# Sequence changes in a minibinder against a SHOCT domain-containing protein

The target was a SHOCT domain-containing protein from Oscillospiraceae.

Target sequence: MYYANKAQFDKKAKKILKIALRYGVIKSEDEVNVILCSNVFSDTNNCALCTDNAVILGRRKVGVLFFADIYDLSTITSIAYQKCDLSIVLGGGETVKIGIAADPAHYTDFISYVLAKIKPQGVASPSVSVADEIRKFKELLDLGAITEDEYNAKKKDLLGL

Starting binder sequence: NPPPPYRAVAVTDKKGRRYYLEYDPDEEEEFDEEEIDERLADLPPEVRRAAKAMIREYRRRRQ

A model of the two together, with the target as the first chain:
């Protein structure tokens, strides 16, 4: 599903796609399945894109700079919005927020798409005991008892990825 | 098609987070230096420095 509102909003999405292509975050524009774009021309002219593997946040600053933040779907535990603020919660409990002035129906479609990719069978909300085990393995990494590769592999197993 | 002007950088902060910056030659905004500092204040110092350098270079070439 692909939301293209107006030429000026399509232009912002194209700029974020260009950055994502240039730095190898995506291999083609066809990887982008859904876009949430701002429908107003203001300082909150941000966008969000979802591929099979990631959510990409496009931010404009000072009118002339565009930033791309990339979040692997495997790191996202929940997604929601309030008014025009999209919120993504990551596996460590960190929340990422972005302001996107979009219609509630477009927010609902984007969020529903992302939630469907975060499958309940493989990505249940971490229980307290799963979160405790991840913290224990992080402590082992910090102590040098295990490598980062071992930590990441165990973390993936514990989260059902 | 003319070749695109590549005014892009990838910057990594001290915590390892990567920022992919691109300037938009089609956009024109008139922010003074105080306003630019406020709008970039939430960025790590390395990223903020790179962003300000891009803005400064863009404004120079526009003249």
């Amino acid at each position: 599903m692909y939301y293209a509102n107006k030429a000026q909003f399509d232009k912002k999405a194209k700029k974020i796609l260009k950055i994502a292509l240039r730095y190898g975050v995506i291999k083609s524009e066809d990887e982008v399945n859904v876009i949430l774009c701002s429908n107003v021309f203001s300082d909150t002219n941000n966008c969000a894109l979802c591929t099979d593997n990631a959510v990409i946040l496009g931010r404009r600053k000072v009118g002339v700079l565009f930033f791309a933040d990339i979040y692997d779907l495997s790191t996202i535990t929940s997604i929601a919005y309030q008014k025009c603020d999209l919120s993504i919660v990551l596996g460590g409990g960190e929340t990422v927020k972005i302001g996107i002035a979009a219609d509630p129906a477009h927010y609902t479609d984007f969020i529903s798409y992302v939630l469907a990719k975060i499958k309940p069978q493989g990505v249940a909300s971490p229980s307290v005991s799963v979160a405790d085990e991840i913290r224990k393995f992080k402590e082992l990494l910090d102590l040098g008892a295990i490598t980062e590769d071992e930590y990441n592999a165990k973390k993936k197993d514990l989260l059902g990825l | 098609n003319p070749p695109p002007p590549y005014r892009a950088v990838a910057v990594t902060d001290k915590k390892g987070r990567r920022y992919y910056l691109e300037y938009d030659p089609d956009e024109e905004e008139e922010f003074d230096e105080e306003e630019i500092d406020e709008r970039l204040a939430d960025l790590p110092p390395e990223v903020r420095r790179a962003a300000k350098a891009m803005i400064r270079e863009y404004r120079r070439r526009r003249q």

Nothing was measured in the laboratory: all structures were predicted, and each effect was judged from the computed interface.

## Trial 1: Ala10→Gly

Following Ala10→Gly, the binder was predicted to bind more weakly than its parent, the best design so far (here, the starting design). Neither had a reliable placement on the target, so contacts could not explain the loss. Glycine is flexible and may have loosened the binder's first strand, where this residue lay.

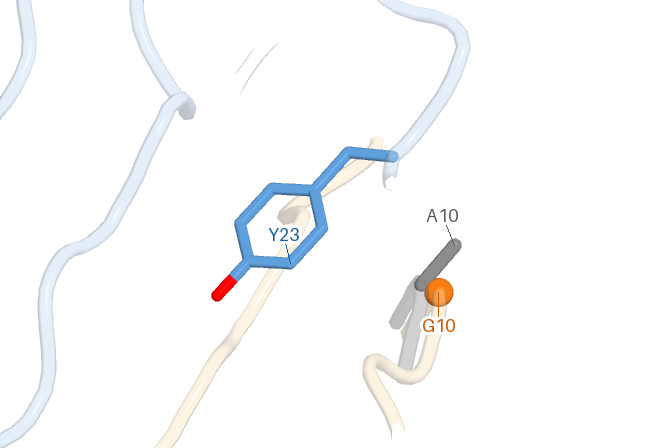
Ala10→Gly with target Tyr23, showing the old side chain in gray, the new in orange and the target in blue. Here and below, any dashes link polar atoms that lie close in one sampled model; the text follows the consensus of the predictions, so the two can differ.

## Trial 2: Tyr20→Ile

The computed effect of Tyr20→Ile was to lower affinity. Isoleucine generally suits strands, so the cost in the binder's second strand may have come from losing the aromatic ring or its hydroxyl. The binding mode was too uncertain to identify a lost partner.

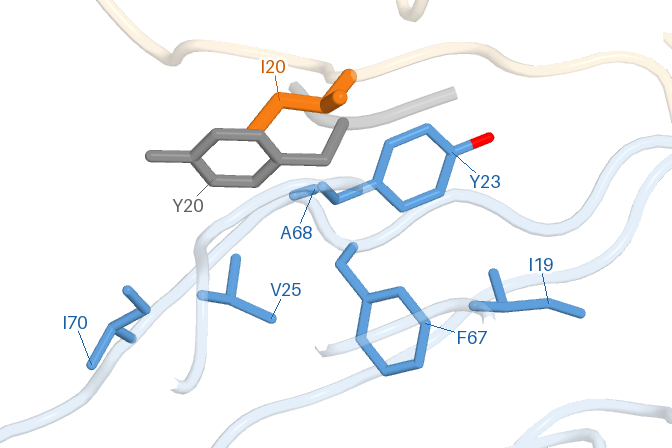
Tyr20→Ile with target Ile19, Tyr23, Val25 and Ile70.

## Trial 3: Leu21→Phe

The Leu21→Phe variant lost predicted affinity. This second-strand position stayed hydrophobic but received a larger, flatter side chain. A poorer fit was possible, although no dependable complex was available to show it.

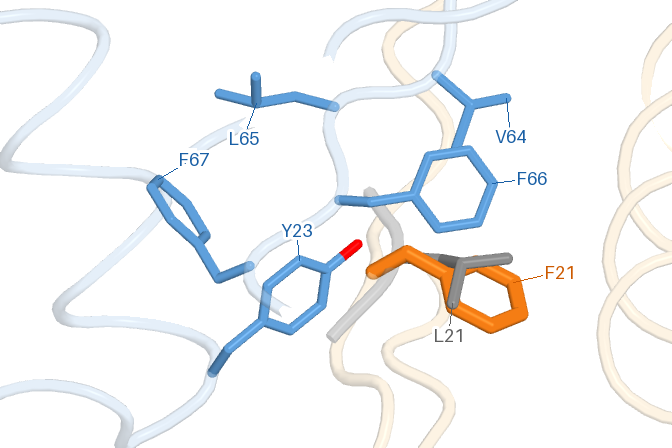
Leu21→Phe with target Leu65, Phe66 and Phe67.

## Trial 4: Leu43→Ala

Carrying Leu43→Ala, the design was expected to bind more weakly than the parent. Alanine removed most of a hydrophobic side chain from the loop between the binder's helices. That surface may have been useful for packing, but its contacts were unresolved.

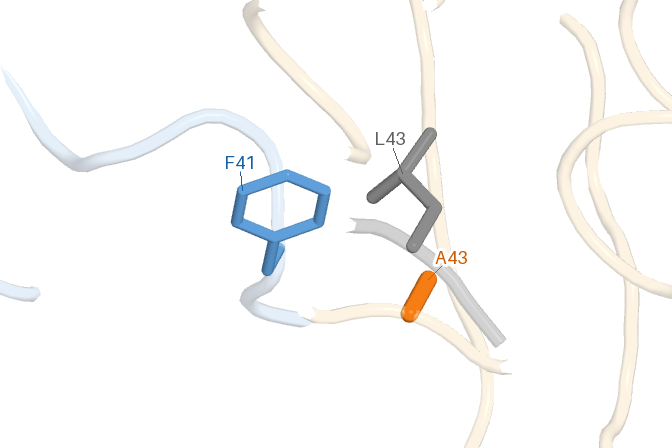
Leu43→Ala with target Phe41, the parent superimposed on the variant's pose.

## Trial 5: Glu22→Pro + Phe31→Tyr

In the Glu22→Pro + Phe31→Tyr variant, the modelled interaction was weakened. Proline removed a charge and a backbone hydrogen-bond donor from the second strand, while tyrosine added a hydroxyl in a loop. Proline seemed the likelier cause on chemical grounds, but the changes were not separated and the docking remained uncertain.

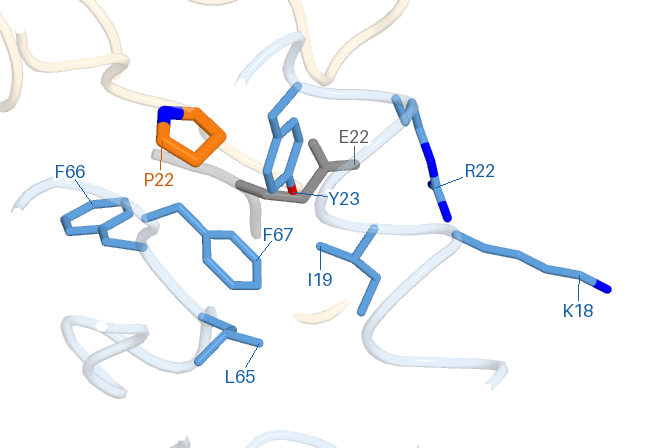
Glu22→Pro with target Ile19, Arg22 and Phe66.

## Trial 6: Asp26→Asn + Ile55→Asn

Per the model, Asp26→Asn + Ile55→Asn probably lowered affinity. One change neutralized a loop charge, and the other made a hydrophobic position in the second helix polar. No trustworthy contacts were available, and either could have been responsible.

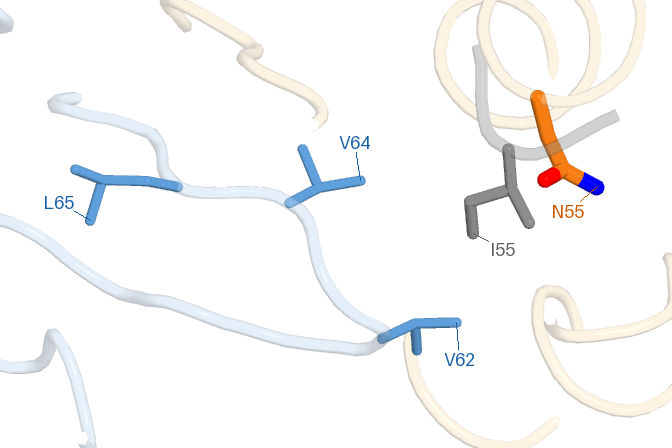
Ile55→Asn with target Val62, Val64 and Leu65.

## Trial 7: Tyr20→Leu + Phe31→Ile

After Tyr20→Leu + Phe31→Ile, predicted binding was weaker. The second strand and a loop each lost an aromatic ring, and the binder still had no settled position. Together with trial 2, this suggested that aliphatic residues replaced binder Tyr20 poorly, although the loop change may have contributed.

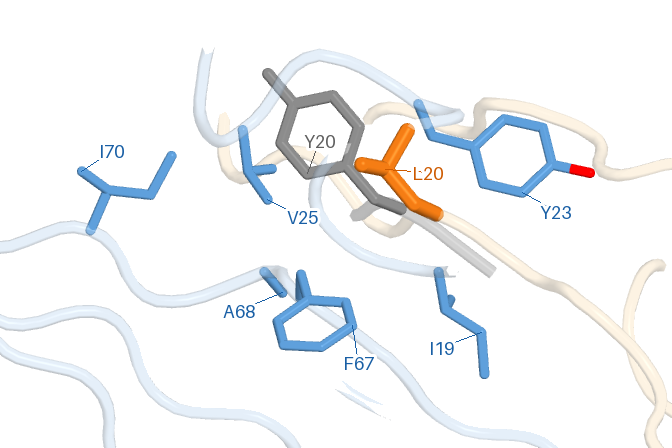
Tyr20→Leu with target Ile19, Tyr23, Val25 and Ile70.

## Trial 8: Asp26→Glu + Ile55→Leu

Asp26→Glu + Ile55→Leu left computed affinity about unchanged, and the parent was kept. Contacts were again undefined. Unlike trial 6, this pair preserved the loop's negative charge and the second helix's hydrophobic side chain, suggesting that at least one of those properties mattered.

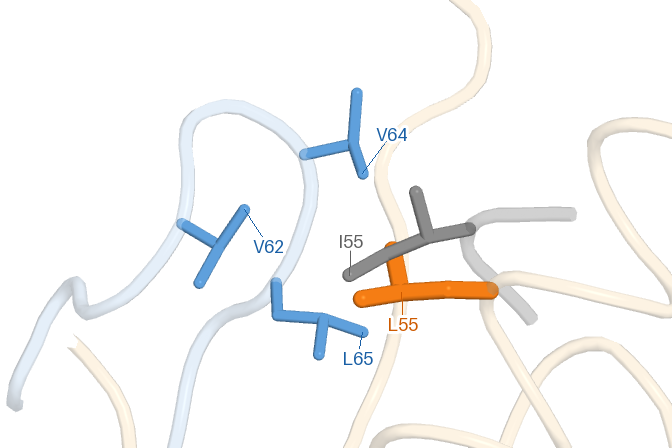
Ile55→Leu with target Val62, Val64 and Leu65.

## Trial 9: Asp26→Ala

The Asp26→Ala variant roughly kept its predicted affinity and was not adopted. No clear binding mode emerged, but the loop carboxylate appeared dispensable. This pointed indirectly to Ile55→Asn as the costlier change in trial 6.

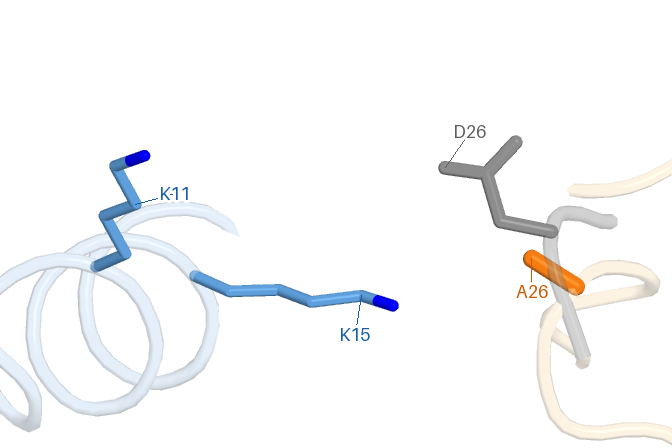
Asp26→Ala with target Lys11 and Lys15.

## Trial 10: Tyr6→Lys

With Tyr6→Lys, the design was predicted to be a weaker binder than the parent. A flexible, positive side chain replaced an aromatic one in the loop before the first strand. Neither complex was reliable enough to explain the loss.

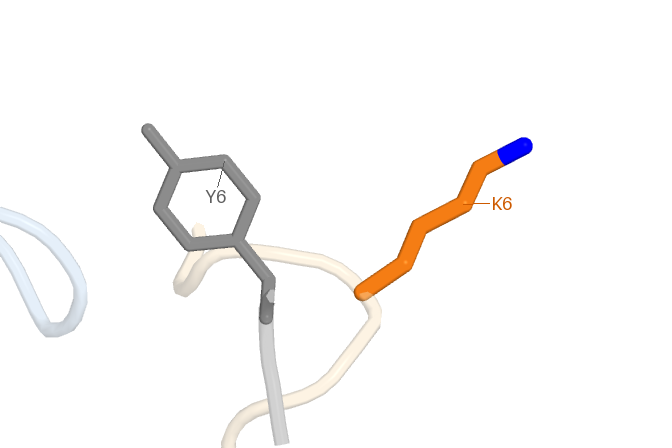
Tyr6→Lys, with the parent superimposed on the variant's pose and no target residue near enough to draw.

## Trial 11: Arg39→Tyr + Asp42→Asn

In the Arg39→Tyr + Asp42→Asn variant, the computed interaction was weakened. The first helix exchanged a positive charge for an aromatic ring, and the following loop lost a negative charge. With the binder's placement still in doubt, the cause could not be assigned.

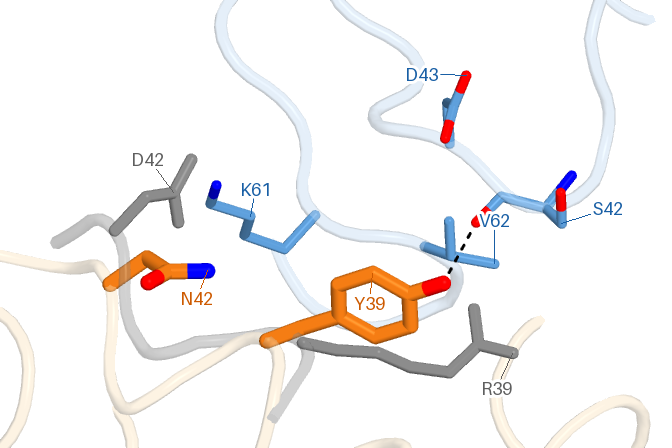
Arg39→Tyr + Asp42→Asn with target Ser42, Asp43, Lys61 and Val62, the parent superimposed on the variant's pose.

## Trial 12: Leu21→Pro

According to the model, Leu21→Pro probably reduced affinity. There were no dependable contacts to compare, but proline may have distorted the second strand. Since phenylalanine had also fared worse, this position seemed to favor leucine's shape on a regular strand backbone.

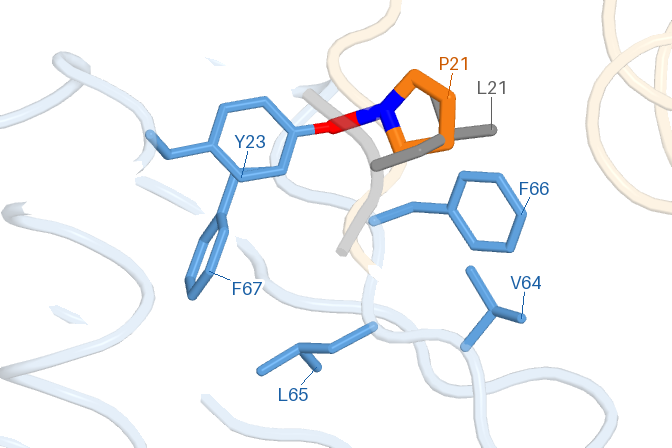
Leu21→Pro with target Leu65, Phe66 and Phe67.

## Trial 13: Val9→Gln + Arg39→Gln

Following Val9→Gln + Arg39→Gln, the binder was predicted to bind more strongly and became the new parent. Unlike the starting design, it took up a well-defined position. In the first strand, the backbone of binder Gln9 hydrogen-bonded to target Tyr23. In the first helix, binder Gln39 hydrogen-bonded through its backbone to target Lys61, while its side chain lay against target Val62 and bonded to that residue's backbone.

Removing arginine may have eased repulsion near target Lys61. Trial 11 had also removed it, alongside a different change, without benefit, so glutamine's amide may have mattered too. Neither glutamine was tested alone.

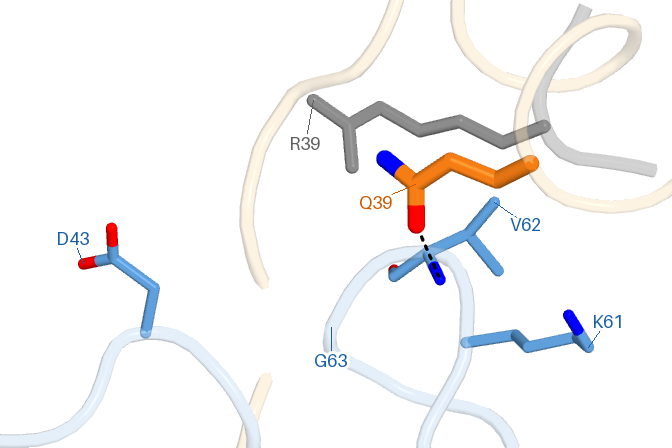
Arg39→Gln with target Asp43, Lys61, Val62 and Gly63.

## Trial 14: Ile55→Leu

Ile55→Leu had essentially no effect on predicted affinity, and the parent was retained. From the second helix, isoleucine had touched target Val62 and Leu65, whereas leucine reached only Val62. Elsewhere, binder Glu27 gained contact with target Val64. As in trial 8, either hydrophobic isomer appeared adequate.

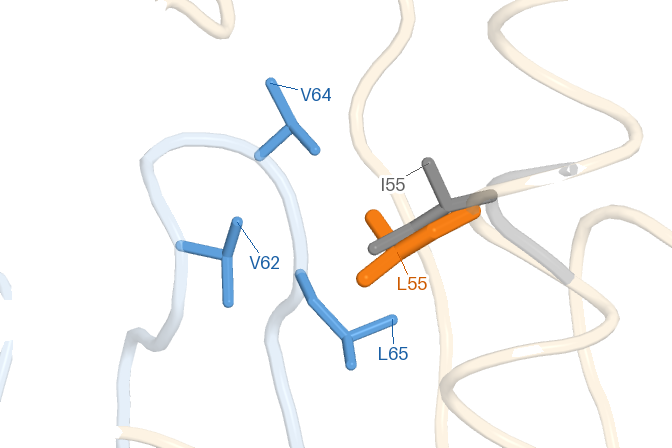
Ile55→Leu with target Val62, Val64 and Leu65.

## Trial 15: Leu43→Tyr

The Leu43→Tyr variant gained greatly in predicted affinity and was carried forward. Leucine in this loop had rested against target Lys61 and Phe67. Tyrosine kept both contacts, reached target Asp69, and hydrogen-bonded to target Arg59 and Asp69. A ring tipped with a hydroxyl plausibly suited this nonpolar patch with charged edges, whereas alanine in trial 4 had offered neither bulk nor polarity.

Binder Arg18 also gained packing and a backbone hydrogen bond with target Ile70, plus a salt bridge to target Asp72. The improvement came despite lost contacts from binder Gln9, Arg17 and Asp42 to target Tyr23, Tyr71 and Lys61, respectively.

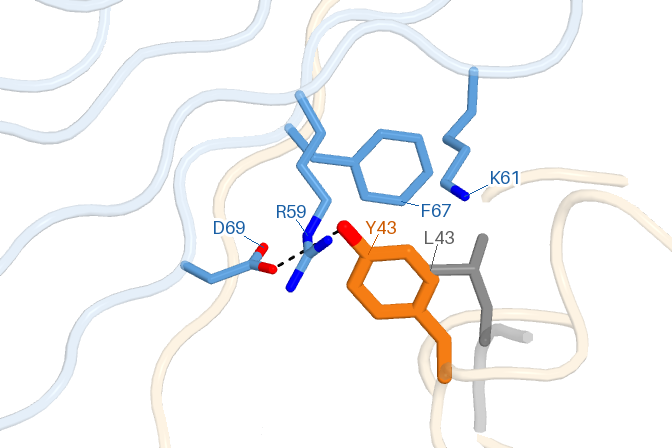
Leu43→Tyr with target Arg59, Lys61, Phe67 and Asp69.

## Trial 16: Ala8→Ser + Phe31→Lys

Carrying Ala8→Ser + Phe31→Lys, the design was expected to bind more strongly than the parent, and both changes were kept. In the first strand, alanine had only grazed target Tyr23, whereas serine hydrogen-bonded to it. In the loop, lysine lay against target Val62 as phenylalanine had, presumably using its aliphatic stem.

Binder Gln9 regained its backbone bond to target Tyr23, and binder Glu22 gained packing against target Arg22, while binder Met54 lost contact with target Leu65. The bonds around target Tyr23 offered a plausible explanation, but neither change was isolated.

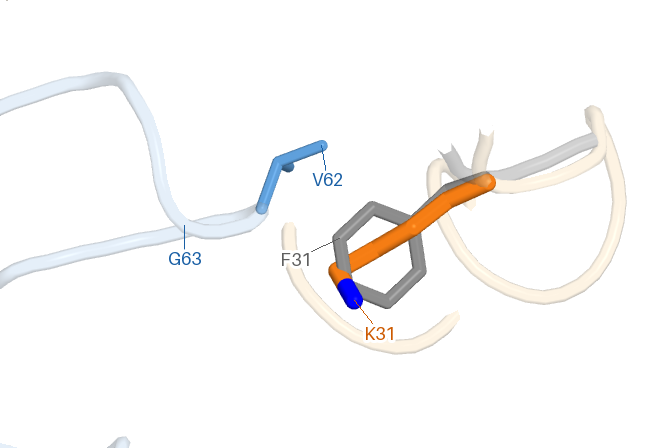
Phe31→Lys with target Val62 and Gly63.

## Final design and target preferences

The best design came from trial 16 and carried Ala8→Ser + Val9→Gln + Phe31→Lys + Arg39→Gln + Leu43→Tyr. Its interface was confidently modelled, and its predicted binding was far better than that of the starting design.

Final binder sequence: NPPPPYRSQAVTDKKGRRYYLEYDPDEEEEKDEEEIDEQLADYPPEVRRAAKAMIREYRRRRQ

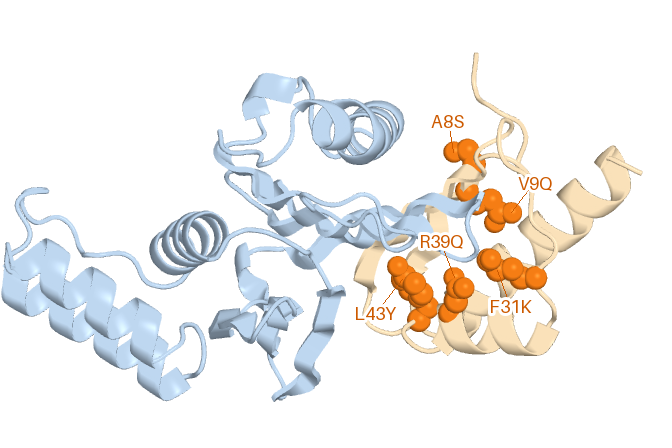
The final complex, with the target in pale blue, the binder in pale orange and side chains differing from the start as orange spheres.

The predictions favored a binder strand paired with the target's backbone: binder Arg18, Tyr20, Glu22 and Asp24 bonded to target Ile70, Ala68, Phe66 and Val64, respectively. Complementary charges flanked this pairing. Binder Lys15 and Arg17 formed salt bridges with target Glu94, and binder Arg18 with target Asp72. The acidic binder residues Glu22, Asp24, Glu27 and Asp42 met target Arg22, Lys15, Arg60 and Lys61, respectively.

For packing, the model favored binder Tyr20 against target Ile19, Tyr23, Val25 and Ile70, binder Leu21 against target Phe67, and isoleucine or leucine at binder position 55 beside target Val62. The clearest single gain came from binder Tyr43, which combined packing with hydrogen bonds to target Arg59 and Asp69. Polar residues at binder positions 8, 9, 31 and 39 were supported only as paired changes.

The predictions argued against proline in the pairing strand, glycine at binder position 10, aliphatic replacements at 20, phenylalanine at 21, alanine at 43 and lysine at 6. Less directly, they also disfavored a polar residue at binder position 55.